# Helical minibinder recognition of phosphoribosylaminoimidazole-succinocarboxamide synthase

Target sequence: MPFCLTETSLPFGKKYKGKVRDTYDLGDQLILVTTDRQSAFDRCLAAVPYKGQVLNLTSVWWFKNTQSIVPNHLIAVPDPNVAIAKKCKIFPVEFVVRGYISGSTSTSLWTQYQKGVREYCGITFPDGLRKNQKLESPVITPTTKETIHDRPISPHEIVAEGWMTQEDWDETSSYALRLFQHGMEVAQQHGLILVDTKYEFGRDAEGRIVLVDEIHTPDSSRYWLFNGYQERFDAGKEPENIDKEFLRLWFVDHCDPYKDEVLPQAPQELIVTLASRYIQLYEMITGESFVYDSNPGPVNDRILHNIQHWLG

Starting binder: DDDDDDDDDEELIEEMMKEFKELAKKGNSEETIQQLFQIYFEARENLSDRKFRRFRWRIEELAER

Modelled complex:
Amino acid sequence: MPFCLTETSLPFGKKYKGKVRDTYDLGDQLILVTTDRQSAFDRCLAAVPYKGQVLNLTSVWWFKNTQSIVPNHLIAVPDPNVAIAKKCKIFPVEFVVRGYISGSTSTSLWTQYQKGVREYCGITFPDGLRKNQKLESPVITPTTKETIHDRPISPHEIVAEGWMTQEDWDETSSYALRLFQHGMEVAQQHGLILVDTKYEFGRDAEGRIVLVDEIHTPDSSRYWLFNGYQERFDAGKEPENIDKEFLRLWFVDHCDPYKDEVLPQAPQELIVTLASRYIQLYEMITGESFVYDSNPGPVNDRILHNIQHWLG
Amino acid sequence: DDDDDDDDDEELIEEMMKEFKELAKKGNSEETIQQLFQIYFEARENLSDRKFRRFRWRIEELAER
């Protein structure tokens, strides 16, 4: 009913609900529906209109612009919130690729480096790196895709522990680095720095290694503004970005988001601002104008109609 | 794309912001937020890129605590 997509209800196969995306498993294919859910603290904070379209269409744009590097799982886009994808056997490794030494979480590359760690995921880092410094070349710092915890792991351990064969690791890591290098070049042409990302890969029914999940979206990747990066880095300041954290922080400031049974409603101007930031990122990343539905009916009904039309 | 700092354009931005503020005060309803986005996209369609950036900045300023 609302023009925001918070829940999906579609009569297609088995449903798996993620944080932002709902997946419908048709056996040989997946229907991936990107919703407008804004989640944090293990709960839904708000619905942000157009967020799902931004994330899906940004990923679709990148899939189409990188298919000469590596095949991918995308089959069709029957609706701005929907991707039809091949069902693939997924490698249980996330390919985190980093162009810069950054981050503020306990597991981030910068935090580990700051503690004195110089070997991380099988890579030796030189002394004297500063936070947010560009690395000499992009590096892969992979993690396992375990059901409970993702674990940082070296390429040697990936093979020795049986997560991937050496041949599959070599081929897939080559794709990941080529995707990232291309992504950095395209982002720079559009006034952005692609800082880091994560990729997932799988094997299709023909036995090919293919890119799956999503690629270079504002949520799976970190982007900074290109102009001004060097000046701010030289001054010891954080890079500029299109900030998307203000809604999460608003909740921290106005409630206990872990403990409070009922969350306050965020001001509507914050929701419009966040949607505007996602739209801005889409347009900067892709160079295309965001197309919106000027007469929005219930989004779930639109999606159902468009998927049914595509199925014939 | 018009980069002009015309007084008429500033008056249009002020009128759009007035309407936006009045709607935002009415509380959180699906109809109200849909109307806020109508204003947002009308501004995007009818203002130059520079003036639309100013309109966005005005909304962001309003959204800050």

The site on this synthase centers on the helix from Q268 to E283. Beside it lie the target's N-terminal residues, P49 and Y50, and a loop bearing F290 and Y292. The binder has three helices, with the second running along the site. All structures and binding effects here are computed, not measured. Each candidate is compared with the reference, the best design so far, whose sequence it edits.

## The edges of the site

The first candidate combines N28E and R44V, and the modelled interface deteriorates sharply. In the reference, binder N28 hydrogen-bonds to the backbone of target A266, while binder R44 forms a salt bridge with target E283 and a hydrogen bond to the F290 backbone. Valine can supply neither of arginine's bonds, and glutamate lacks asparagine's donor group. No reliable pose emerges, so either edit could be responsible.

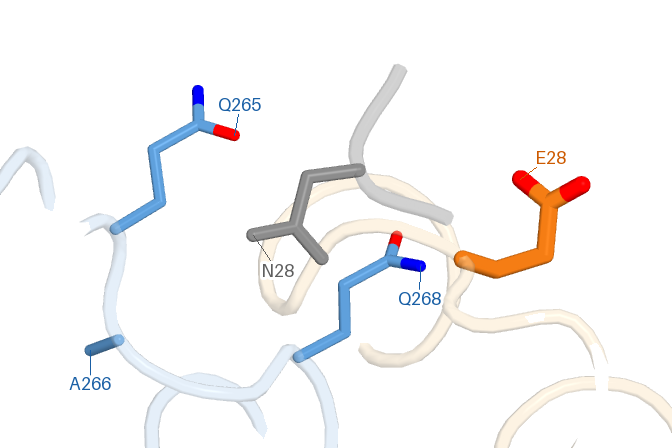
N28E, laid onto the reference pose near target Q265, A266 and Q268, with the old side chain gray, the new one orange and target residues blue. Each close-up shows one of several predicted models, with close polar atoms joined by dashes; the text follows the consensus of the predictions, so the two can differ.

With E30W and F41V, the modelled interaction gets weaker. Tryptophan settles against target C4 and A47, giving up glutamate's contact with P2 and its hydrogen bond to the F3 backbone. Valine keeps only Y292 of the target's Y50, I279 and Y292 cluster, which probably leaves that hydrophobic patch underfilled.

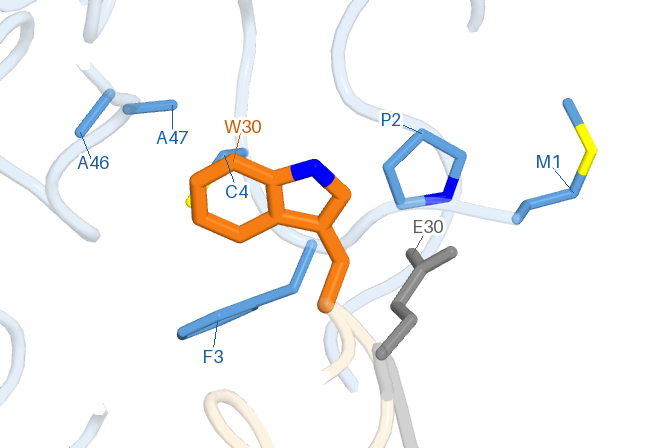
E30W among target M1, P2, F3, C4, A46 and A47.

N28S with L62R scores below the reference. Serine still touches target Q268 but loses Q265 and the bond to the A266 backbone. Arginine turns a marginal contact with target E269 into a salt bridge, apparently too little compensation for a shortened loop side chain.

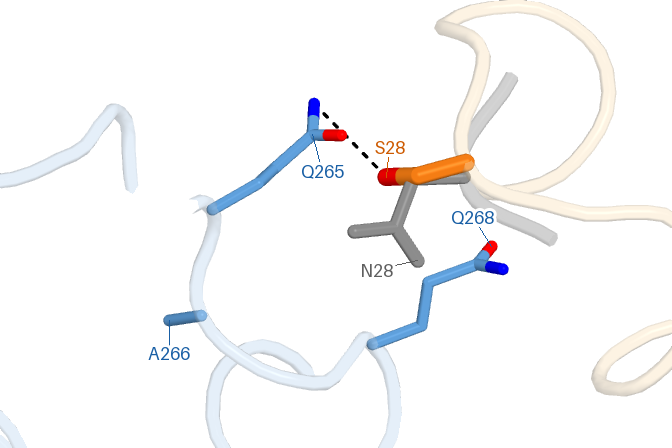
N28S beside target Q265, A266 and Q268.

## The flank around target E269 and V272

The pair L23E and A63P is predicted to be harmful. Leucine only grazes target Q268, and glutamate finds no lasting partner. Proline retains alanine's contacts with target E269 and L270, yet binder E30 and I33 lose hydrogen bonds elsewhere. A helix-distorting proline or a new charge in helix 1 may shift the binder's fold.

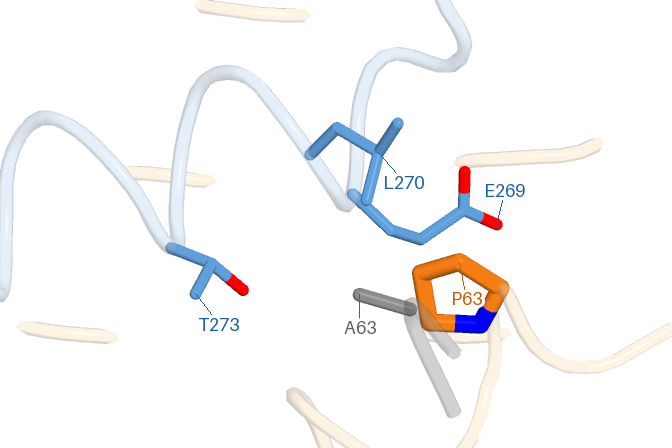
A63P beside target E269, L270 and T273.

L36M and E60D together weaken the modelled interaction. Methionine adds target E269 to leucine's contacts with Q268 and V272. Aspartate preserves the salt bridge to target R277 but no longer rests against T273, suggesting that glutamate's length matters as well as its charge.

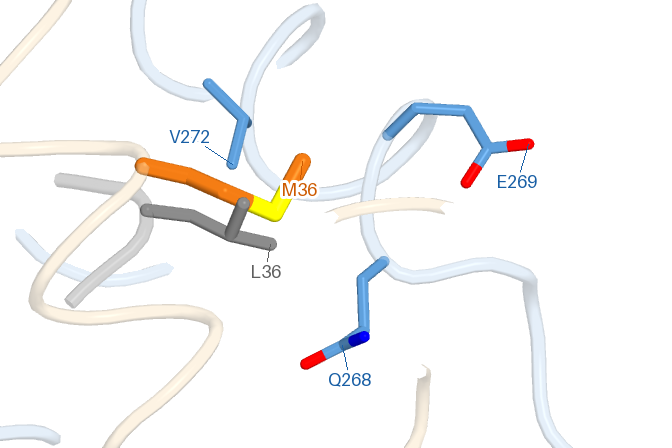
L36M with target Q268, E269 and V272.

When A24V accompanies I59M, the modelled interface improves. Both original side chains barely reach the target. Valine now meets target E269, and the longer, flexible methionine lies against V272, while the backbone of binder L23 gains a hydrogen bond to target Q268. Filling small gaps with nonpolar atoms is a plausible explanation. Both edits enter the reference.

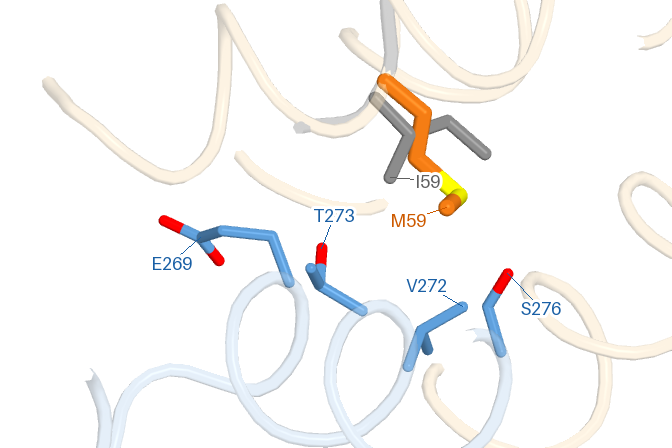
I59M near target E269, V272, T273 and S276.

## Helix 2 and its neighbors

F20R plus E45D is predicted to be severely damaging, and the pose becomes uncertain. Binder F20 covers target V272, a nonpolar surface ill suited to arginine's charge. Binder E45 hydrogen-bonds to target Y292, which a shorter aspartate may not reach.

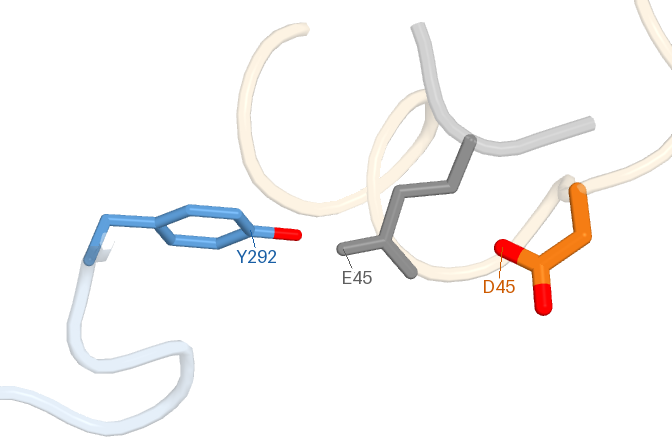
E45D, laid onto the reference pose beside target Y292.

A candidate carrying F41A and R44H scores far below the reference, with no dependable placement. Alanine removes the ring that contacts target Y50, I279, F290 and Y292. Histidine, shorter than arginine and mostly neutral, is unlikely to maintain the salt bridge to target E283.

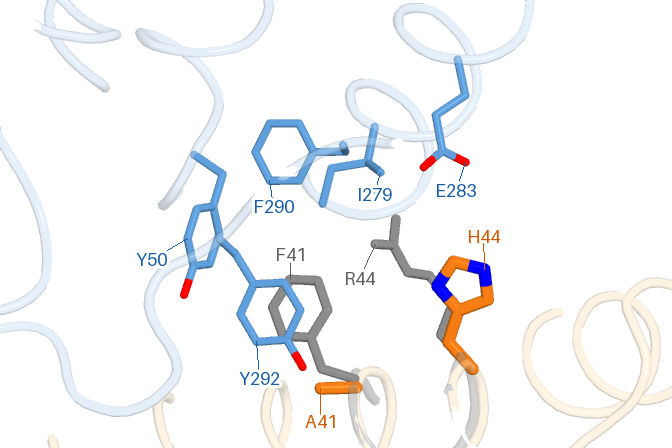
F41A and R44H, laid onto the reference pose among target Y50, I279, E283, F290 and Y292.

Under L23F and V24A, the modelled interaction weakens. Restoring alanine loosens the contact with target E269, and phenylalanine only brushes Q268, without the backbone hydrogen bond that L23 makes. Binder T32 also loses its bond to that glutamine. This fits a useful role for V24, although the accompanying edit prevents a clean test.

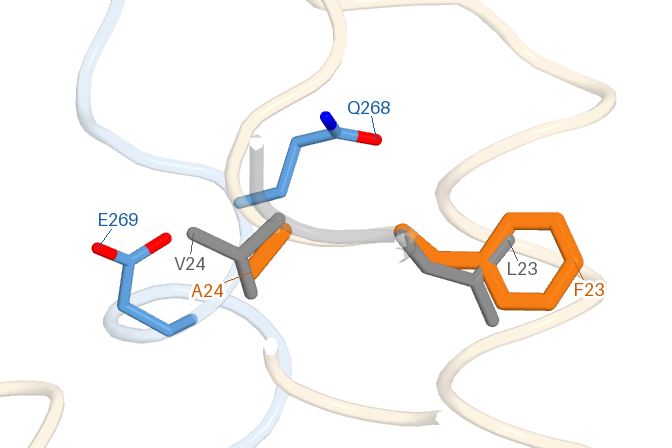
V24A and L23F near target Q268 and E269.

For T32Q with Y40H, the predicted damage is large, and the binder cannot be placed with confidence. In the reference, the hydroxyls of binder T32 and Y40 are positioned to bond with target Q268 and S276, respectively. Both replacements can form hydrogen bonds, but their different lengths may spoil the geometry.

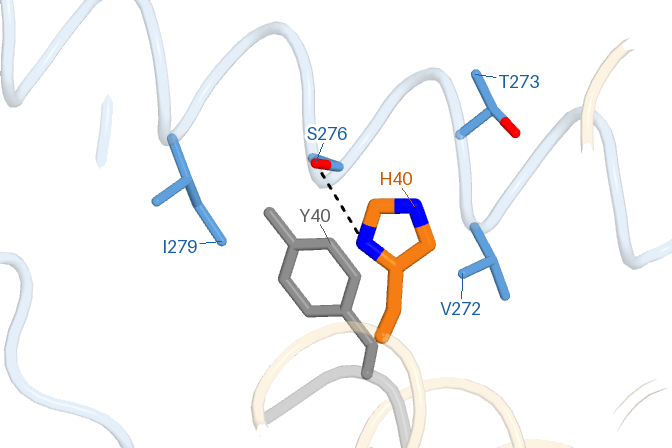
Y40H near target V272, T273, S276 and I279.

N28Q and A63R make the modelled interface much worse, again leaving the pose unresolved. Glutamine extends the amide with which binder N28 reaches the target backbone at A266 and Q268. Arginine puts a bulky cation where alanine fits against target E269 and L270. Either could disturb a close fit.

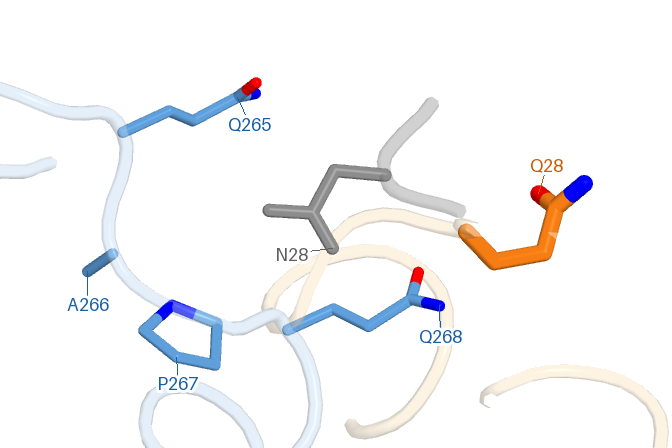
N28Q, laid onto the reference pose near target Q265, A266, P267 and Q268.

## The patch between target Y50 and S276

Y40Q together with F41W scores well below the reference. Glutamine keeps the hydrogen bond to target S276 and touches V272, but lacks tyrosine's ring against the serine. Tryptophan retains target I279, F290 and Y292 while losing Y50, and binder F37 leaves target P49. Shape seems to matter here beyond hydrogen bonding or aromatic character.

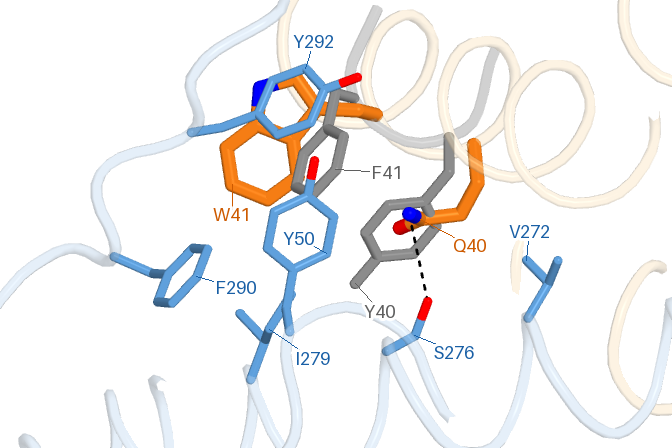
F41W and Y40Q among target Y50, V272, S276, I279, F290 and Y292.

The modelled interaction gets much weaker with F41L and A63K. Of phenylalanine's partners, leucine holds only target Y292. Lysine reaches target F246, L270 and T273 but brings its positive charge close to R277. Incomplete packing and charge repulsion may both contribute.

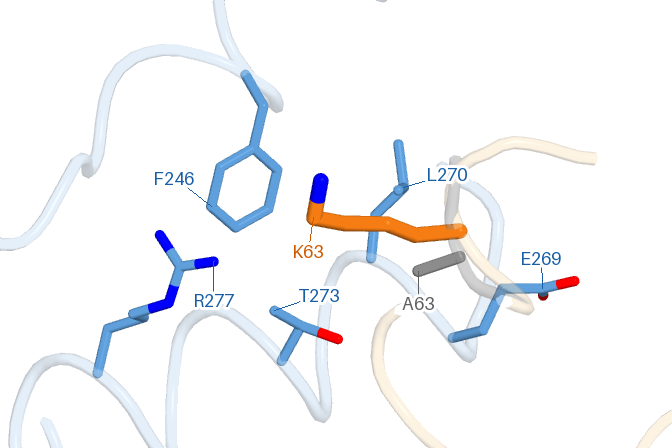
A63K among target F246, E269, L270, T273 and R277.

Y40L paired with F41Y is predicted to be very harmful and yields no trustworthy pose. Leucine cannot hydrogen-bond to target S276, while the hydroxyl added at binder position 41 may crowd its largely hydrophobic surroundings.

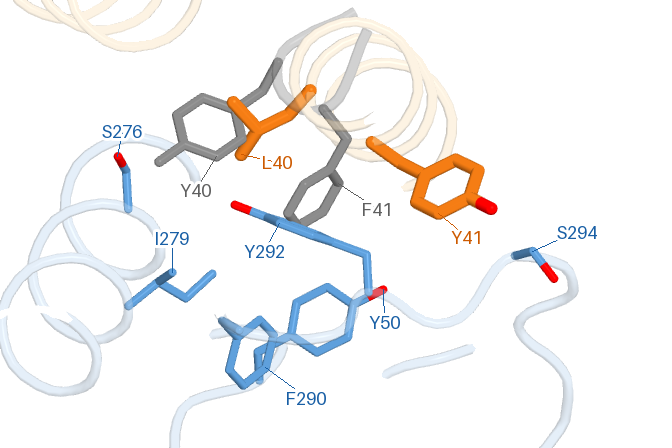
F41Y and Y40L near target Y50, S276, I279, F290, Y292 and S294.

## Around target Q268

With N28D and R44H, the modelled interface deteriorates greatly, and its arrangement is uncertain. Aspartate matches asparagine's size but cannot donate hydrogen bonds to target backbone carbonyls. Histidine again replaces the partner of target E283, so the effect of aspartate alone is unknown.

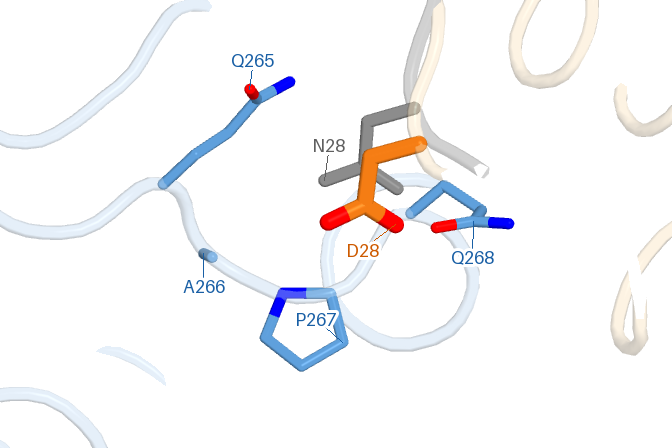
N28D, laid alongside target Q265, A266, P267 and Q268.

F20M with T32V is predicted to be damaging. Methionine fails to keep phenylalanine's contact with target V272. Valine resembles threonine in shape and touches target Q268, but has no hydroxyl to bond with it. Either loss could account for the decline.

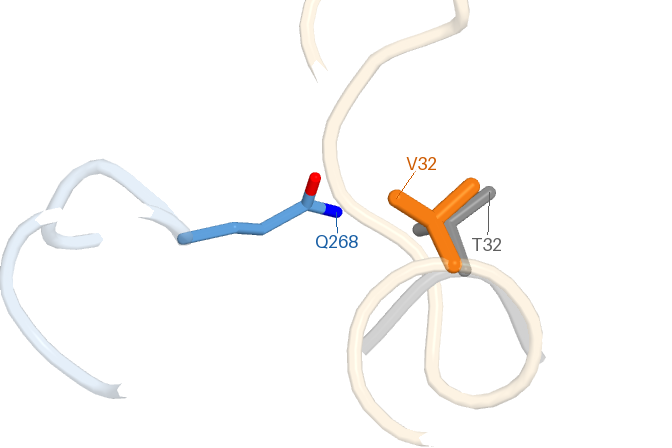
T32V beside target Q268.

I33L and W57A strengthen the modelled interaction. In the reference, isoleucine touches only target Q268. Leucine also reaches F3, P49 and I271, and its backbone bonds to Q268, largely recovering contacts seen in the starting design. Leucine's branching may suit this hollow better, though binder L23, G27 and N28 lose hydrogen bonds nearby. Neither residue at binder position 57 steadily touches the target, so contacts do not reveal its contribution. Both edits are kept.

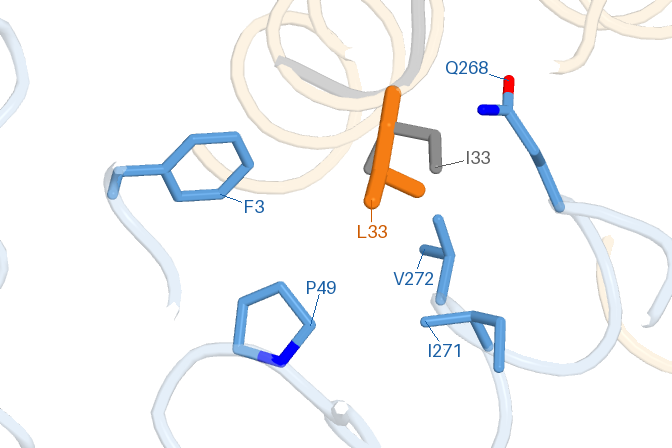
I33L among target F3, P49, Q268, I271 and V272.

## What the site favors

The best design carries A24V, I33L, W57A and I59M. It scores far above the start, with a confidently predicted interface.

Final binder: DDDDDDDDDEELIEEMMKEFKELVKKGNSEETLQQLFQIYFEARENLSDRKFRRFRARMEELAER

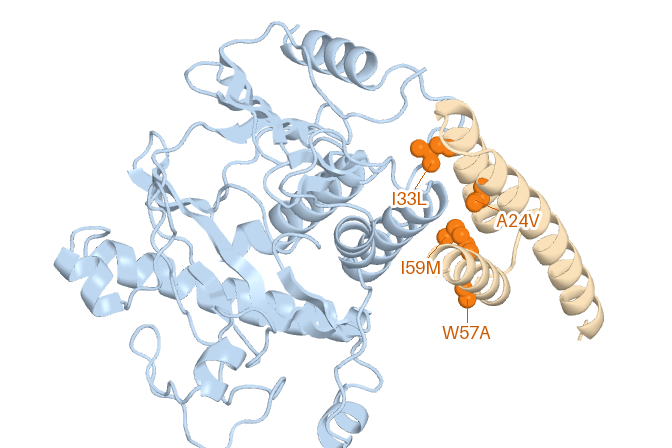
The final complex, with the target pale blue, the binder pale orange and side chains that differ from the start as orange spheres.

Because the edits come in pairs, individual preferences are inferences. The predictions favor a hydrophobic face on binder helix 2, with L33, L36 and F37 covering the target from F3 and P49 to V272, and phenylalanine at 41 spanning target Y50, I279, F290 and Y292. Binder F20, V24 and M59 extend the packing around target E269 and V272.

Polar groups appear to need the right reach: binder N28 and T32 near target Q265 and Q268, Y40 at S276, R44 at E283, and E60 at R277. The predictions argue against resizing or adding a hydroxyl to binder F41, replacing N28, Y40 or R44, and putting proline or a long cation in place of A63.